Scientist: The surface this binder covers is a largely helical patch of the cobalamin biosynthesis protein CbiX from Betaproteobacteria, with aromatic and aliphatic side chains alongside polar ones. The design is a 67-residue minibinder.

The target sequence is: MPTQHAFILFAHGARDPQWALPFRQLAESLSLRRPDCLVRLAFLELMTPSLADCVDALCADGVTEIQIVPAFMATGAHLRRDLPELVEALQLRHPGISLHVSTALGEALPVQHAMADWIAGLCVQATASSSDAIGQTSAKAANTG

The starting design is: PPGSSEEEKKYKEKLEKLIEAIDNAAFVLILAGMLAKIYGYSEEQVKAFEKAVLSSLEDAFKEFLSN

The predicted pose of the binder on its target:
Amino acid sequence: MPTQHAFILFAHGARDPQWALPFRQLAESLSLRRPDCLVRLAFLELMTPSLADCVDALCADGVTEIQIVPAFMATGAHLRRDLPELVEALQLRHPGISLHVSTALGEALPVQHAMADWIAGLCVQATASSSDAIGQTSAKAANTG
Amino acid sequence: PPGSSEEEKKYKEKLEKLIEAIDNAAFVLILAGMLAKIYGYSEEQVKAFEKAVLSSLEDAFKEFLSN
């Protein structure tokens, strides 16, 4: 019964490891939400592990289902060429596993909605104080009536 | 023919990489802001992270401007 599923958060990488702070936090949050799955972070360049090394290690640990999640705003033109070739090579190397690639995180509607909500909250709402006063008065009247 | 389709193609590819670096920097800054609100990053952690993002953008611009 030990079919193992894994997520790989696949991010670009940068020279300074502090760049990866939000991705390490996201991986931790995902692990809490899916304790039944392994969660790993992999990088396109400049940081370790690479995607290939990450997939190889998971397969060596007996994982049979891998969902690669590109942690990008969008899949840009050159990544659209390169990522399918990399995944195809990995699938050939591991023919017995299921290897899937989702859309980029920034392209997912729930993520876009969350980003929009966060951005909207950066501006303190003066109308929120006015609405609260009016809404409370109306709600009390409706409840008593 | 110098400055024709071969040079334009190289320039276009370098520009695409730069635009993708800018898009990824924006994404990672927004993501960090959302997570910092939930997990309470220190002011020092935020500054270190922002410096790392700026450094990655500087690298992308240097590559765009290089031969």

How do the two meet?

Colleague: The structures and binding effects here all come from computation, with no measurement behind them. The binder's first helix lies against target residues including P22, F23, F72, H78, M115 and W118. Its second helix covers the target stretch from R15 to P22, and the loop between the helices meets target L21 and Q25.

Scientist: What does F27→G do in the binder's first helix?

Colleague: It is predicted to be severely damaging. Binder F27 nestles among target F23, A71, F72, M73, L105 and M115, and with glycine there the complex cannot be modelled reliably. Removing the ring probably leaves that hydrophobic pocket empty, and glycine may also loosen the helix.

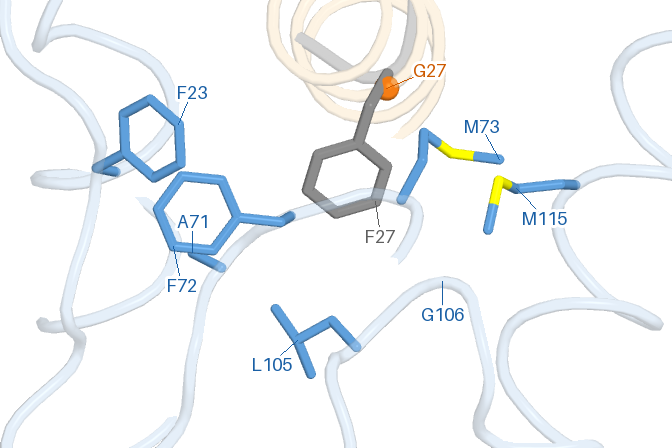
Binder F27→G is shown with the old side chain in gray, the new residue in orange, and target residues including F23, F72 and M73 in blue. Throughout, dashed lines are the polar contacts of just the one model drawn; the description keeps to bonds found in a majority of the models.

Scientist: And I30→L, a turn along that helix?

Colleague: That mutation is predicted to be tolerated, leaving the design about level. Leucine keeps isoleucine's contacts with target M115 and W118 and also reaches I119. The extra contact brings no evident benefit, so I30 stays.

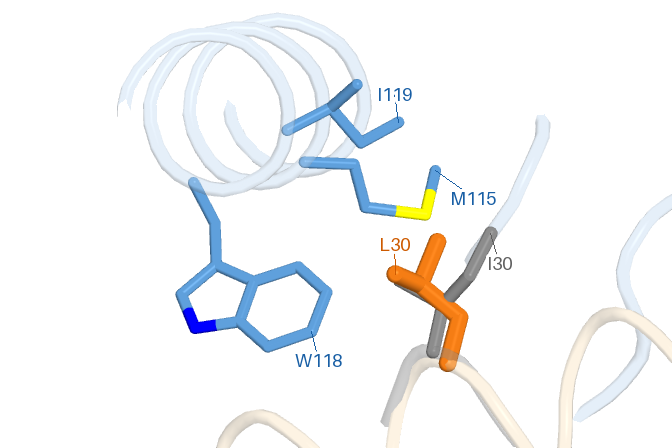
Binder I30→L appears with target M115, W118 and I119.

Scientist: How does N24→I fare, also in the first helix?

Colleague: The prediction is that it is damaging. Asparagine rests against target F72, while isoleucine touches H12 and W19 as well, and the backbone of binder G33 gains a hydrogen bond to target W118. These added contacts do not explain the setback.

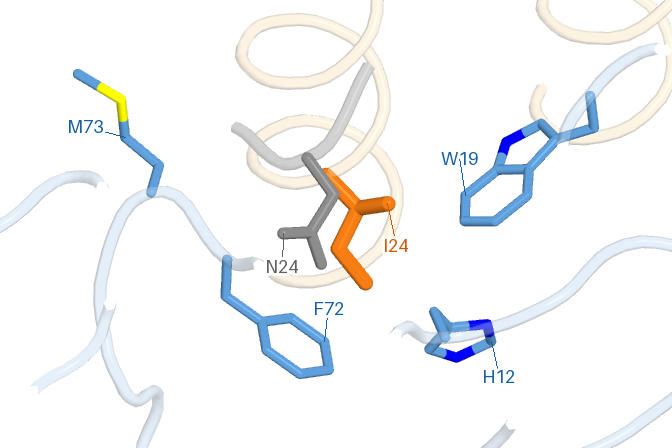
Binder N24→I is drawn beside target H12, W19, F72 and M73.

Scientist: What about F49→Y in the binder's second helix?

Colleague: Tyrosine there is predicted to be damaging. Phenylalanine lies against target W19, L21 and P22. Tyrosine trades L21 for Q18, and binder A48 loses its own contact with that glutamine. Making room for the hydroxyl may disturb how the helix sits.

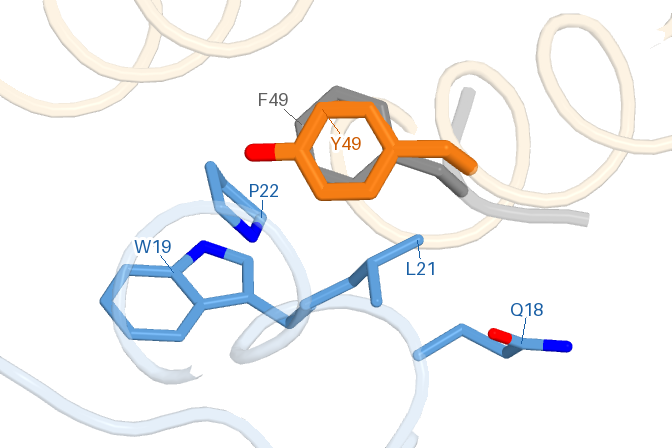
Binder F49→Y is shown with target Q18, W19, L21 and P22.

Scientist: Back in the first helix, what comes of F27→K?

Colleague: This variant is predicted to be highly damaging. The ring that occupies the pocket around target F23, F72 and M73 is gone, and no dependable bound arrangement emerges. Lysine is long, but burying its charge among nonpolar groups is likely to be costly.

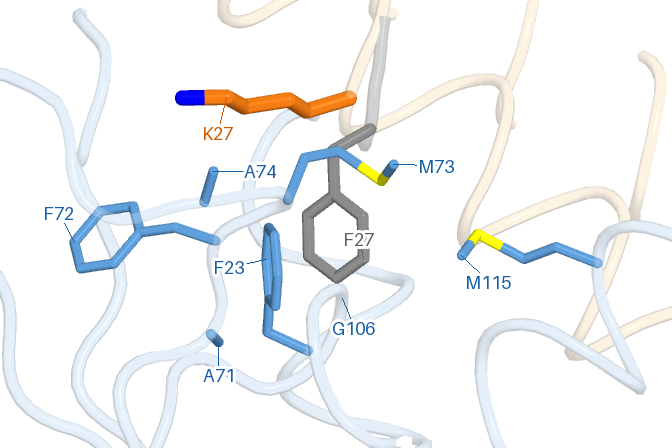
Binder F27→K appears with target residues including F23, F72, M73 and M115.

Scientist: What happens with Y41→I in the binder's loop?

Colleague: It is predicted to be damaging, so the starting design remains the running best. Tyrosine touches both target L21 and Q25, whereas isoleucine keeps only Q25. The shorter side chain seems unable to span the two.

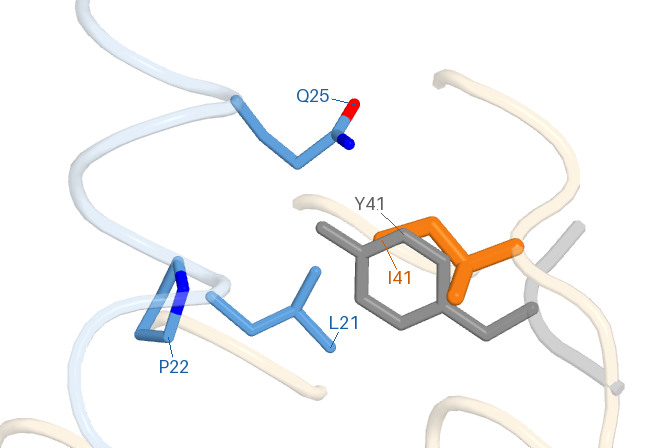
Binder Y41→I is drawn with target L21, P22 and Q25.

Scientist: And M34→I in the first helix?

Colleague: That is predicted to be advantageous, and the variant becomes the running best. Methionine contacts target A114, M115 and W118, and isoleucine retains just the latter two. The contacts alone do not explain the gain, though a less flexible hydrophobic side chain may settle more neatly against them.

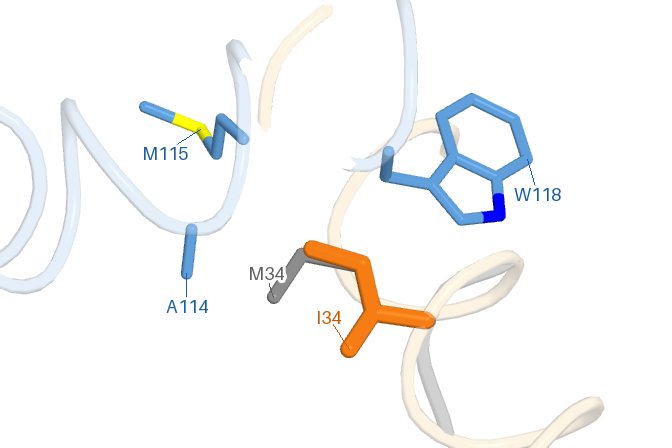
Binder M34→I is shown beside target A114, M115 and W118.

Scientist: With I34 carried forward, what does nearby L31→Y do?

Colleague: It is predicted to be strongly damaging. Leucine sits against target P22 and F23. Tyrosine keeps P22 but meets L26 in place of F23, which suggests that the longer, polar-tipped ring cannot fit where leucine does.

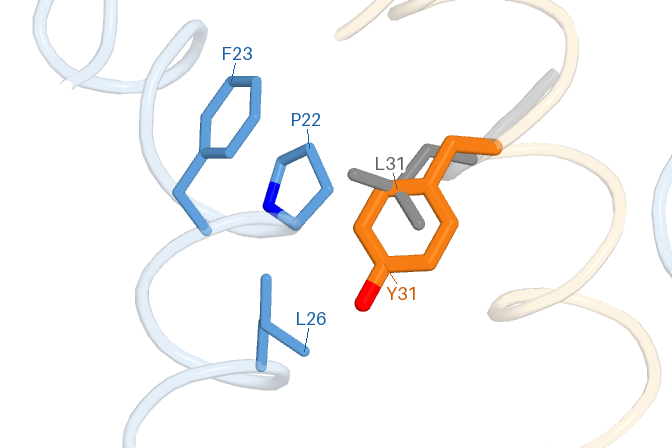
Binder L31→Y appears with target P22, F23 and L26.

Scientist: How about F27→I in the same helix?

Colleague: Isoleucine is predicted to be very damaging. In the running best, binder F27 touches target F23, A71, F72, M73, L105, G106 and M115, but the variant has no trustworthy placement on the target. Hydrophobic character alone appears insufficient without the ring's reach and flat shape.

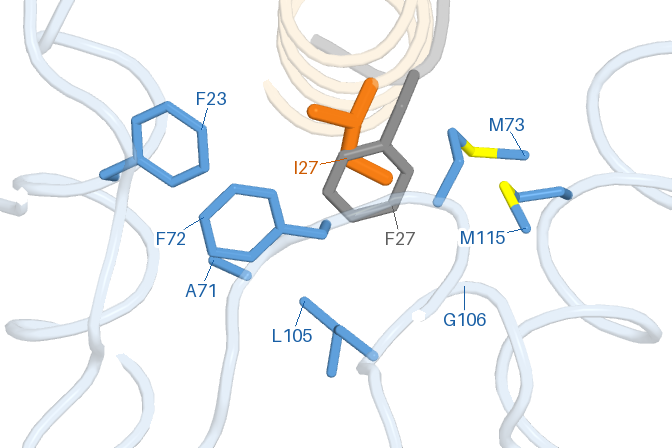
Binder F27→I is drawn with target residues including F23, F72, L105 and M115.

Scientist: What is the outcome of F49→W in the second helix?

Colleague: It is predicted to be damaging. Tryptophan keeps target L21 and P22 but loses W19. Binder Y41 also parts from target L21, and binder A48 from target Q18. A new salt bridge from binder E16 to target R81 and a hydrogen bond from binder Y41 to target Q25 do not compensate. As with tyrosine, added bulk may shift the neighboring packing.

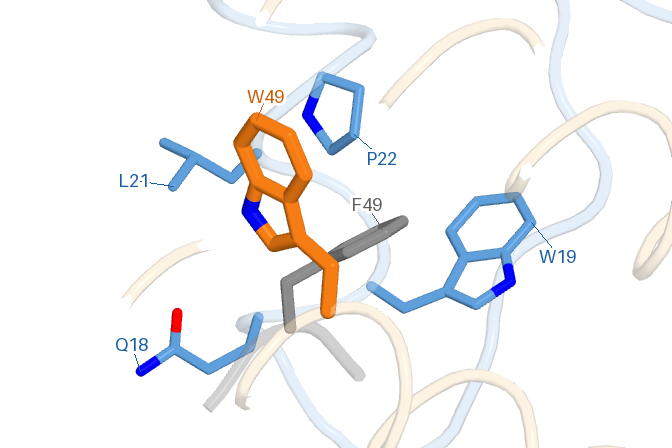
Binder F49→W is shown with target Q18, W19, L21 and P22.

Scientist: And F49→N at that position?

Colleague: This mutation is predicted to be advantageous, and N49 joins I34 in the running best. Where phenylalanine leans on target W19, L21 and P22, asparagine still touches L21 and hydrogen-bonds to the backbone of Q18 and W19. A compact amide can pair with main-chain groups as a phenyl ring cannot, which plausibly accounts for the gain.

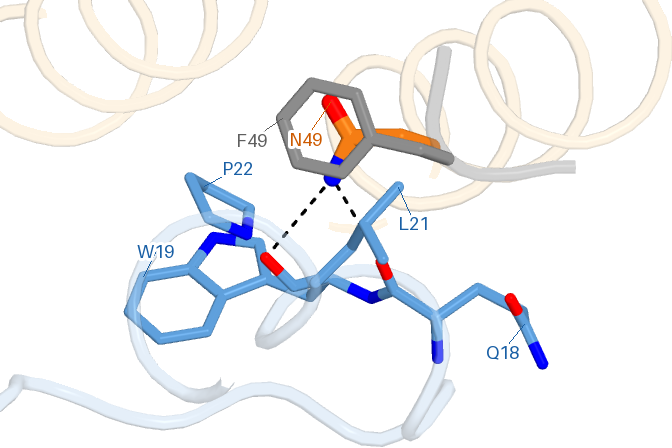
Binder F49→N appears beside target Q18, W19, L21 and P22.

Scientist: What does L35→M change in the first helix?

Colleague: It is predicted to be tolerated, with essentially no difference. Methionine preserves leucine's contacts with target P22 and Q25 and adds L26. Either nonpolar chain seems to serve, and the running best keeps L35.

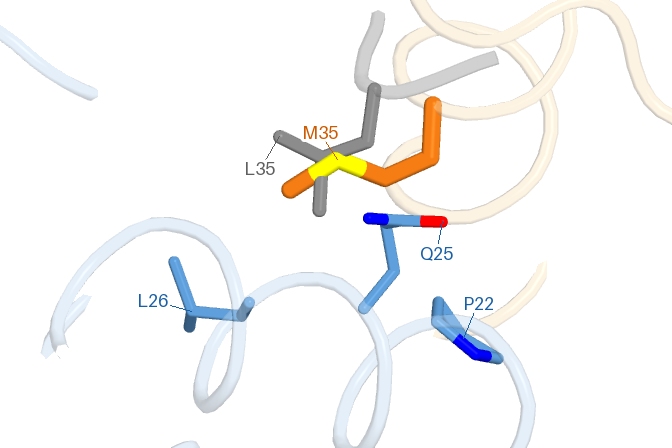
Binder L35→M is drawn with target P22, Q25 and L26.

Scientist: Next door, how does I34→V fare?

Colleague: Valine is predicted to be damaging. It contacts target M115 and W118, as isoleucine does, plus A114, so no lost partner explains the result. With one carbon fewer it may fill the space less well. Since isoleucine also outdoes methionine, exact shape probably matters here.

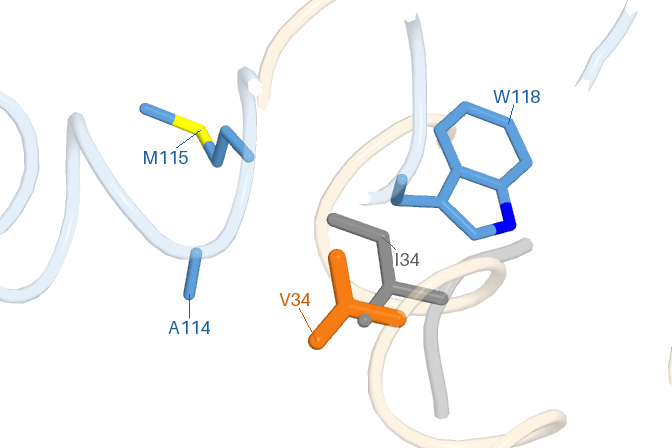
Binder I34→V is shown with target A114, M115 and W118.

Scientist: And K17→H, earlier in that helix?

Colleague: The swap is predicted to be tolerated, and about neutral. Lysine only grazes target H78 in the running best, and histidine makes no lasting contact with the target. There is apparently little to lose, and K17 stays.

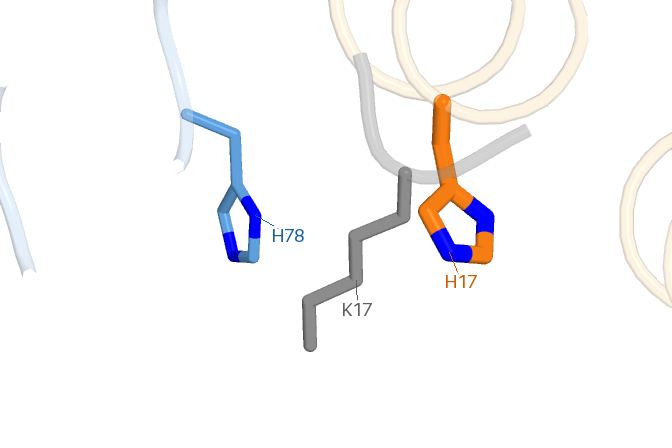
Binder K17→H appears with target H78.

Scientist: What does F27→I do now that the binder carries N49 as well as I34?

Colleague: Again it is predicted to be severely damaging. This time isoleucine is modelled against target A71, F72, M73 and L105, but it lacks phenylalanine's contact with F23. Binder E20 gains a contact with target H12 without rescuing the variant. Reaching across to target F23 may be part of the ring's value.

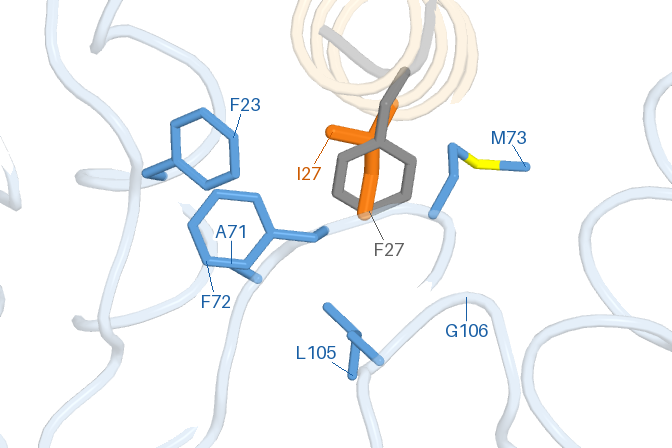
Binder F27→I is drawn with target residues including F23, A71, F72, M73 and L105.

Scientist: What about A52→H in the second helix?

Colleague: That is predicted to be highly damaging. Alanine's methyl group tucks against target D16, Q18 and W19, and with histidine the binder's position on the target becomes uncertain. There is probably too little room for a ring.

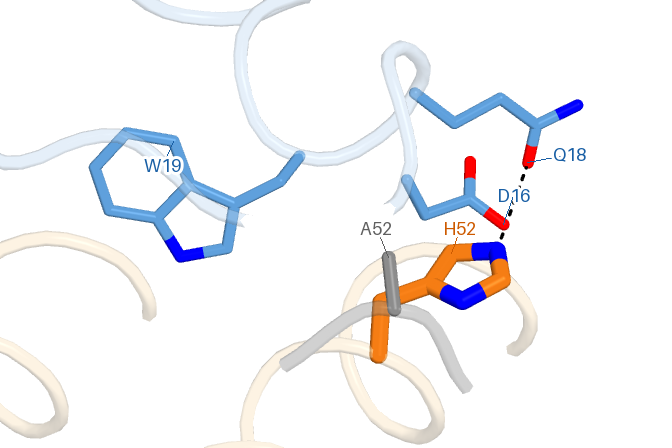
Binder A52→H is shown beside target D16, Q18 and W19.

Scientist: In the loop, what comes of Y41→W?

Colleague: Tryptophan is predicted to be advantageous and is carried into the running best. It keeps tyrosine's contacts with target L21 and Q25, adds P22, and hydrogen-bonds to Q25. Elsewhere, binder Q45 meets target L21 and binder K17 settles against target H78. The broad indole, with its hydrogen-bond donor, seems to suit this partly polar patch, consistent with the smaller isoleucine doing worse.

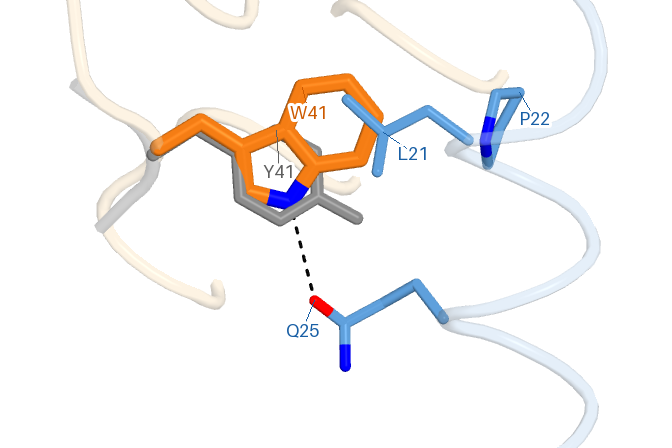
Binder Y41→W appears with target L21, P22 and Q25.

Scientist: And Y39→F, near the end of the first helix?

Colleague: It is predicted to be tolerated, with no clear change. Both rings lie against target Q25, but phenylalanine gives up tyrosine's hydrogen bond to target S29. That bond seems to add little, perhaps because water can substitute. The running best retains Y39.

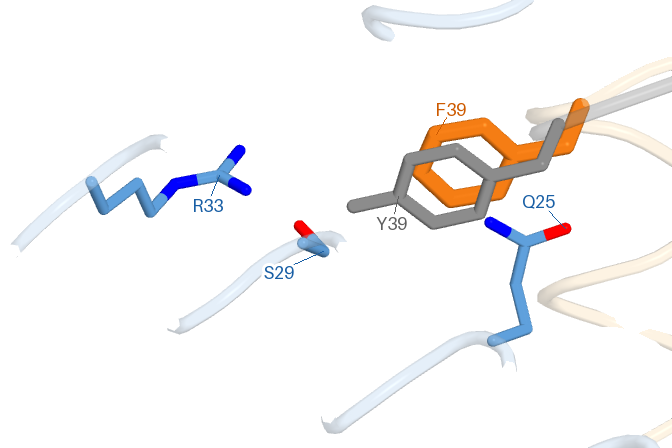
Binder Y39→F is drawn with target Q25, S29 and R33.

Scientist: How does A52→R fare in the second helix?

Colleague: Arginine is predicted to be strongly damaging. It keeps alanine's contacts with target D16 and Q18 and forms hydrogen bonds to Q18, including its backbone, but loses W19. Although binder N24 gains target H12, binder K17, L31 and L35 lose target H78, P22 and Q25, respectively. Taken with histidine, this suggests that a large residue here pushes the binder out of position.

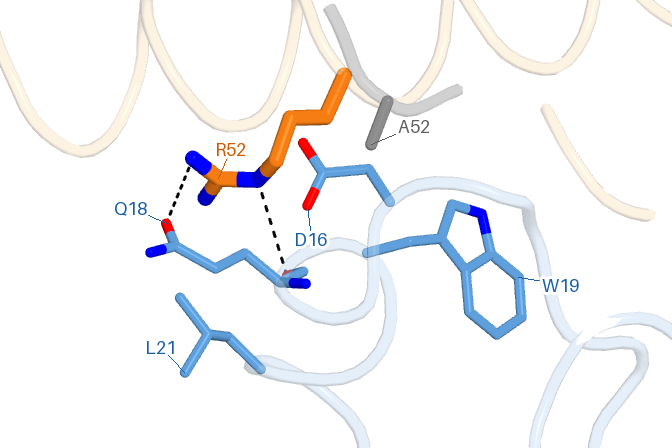
Binder A52→R is shown with target D16, Q18, W19 and L21.

Scientist: Which design comes out best overall?

Colleague: The one combining M34→I, F49→N and Y41→W. It is predicted to be far better than the starting design, and its interface is modelled with confidence.

Its sequence is: PPGSSEEEKKYKEKLEKLIEAIDNAAFVLILAGILAKIYGWSEEQVKANEKAVLSSLEDAFKEFLSN

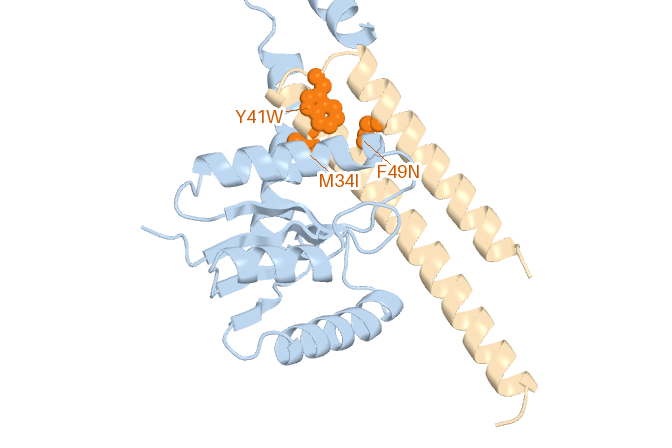
The whole final complex shows the target in pale blue and the binder in pale orange, with the side chains from M34→I, Y41→W and F49→N as orange spheres.

Scientist: So what does this target want from a binder?

Colleague: The predictions favor well-fitted hydrophobic side chains along the binder's first helix: phenylalanine at 27 in the pocket around target F23, F72 and M73, leucine at 31 against target P22 and F23, and isoleucine at 34 against target M115 and W118. In the loop they favor a broad ring at 41, with tryptophan covering target L21 and P22 and hydrogen-bonding to Q25. On the second helix they favor compact residues: asparagine at 49 for the backbone of target Q18 and W19, and alanine at 52.

Binder E20 hydrogen-bonds to target H78 and binder D59 forms a salt bridge with target R15, though no variant tests their worth. Binder positions 17, 30, 35 and 39 accept the substitutions tried without predicted benefit.

The predictions argue against removing the binder's ring at 27, enlarging 52, or placing tyrosine at 31, larger aromatics at 49, valine at 34, or isoleucine at 24 or 41. Extra contacts do not reliably help, and what the predictions favor is a side chain whose size, shape and polarity match its own patch of the target.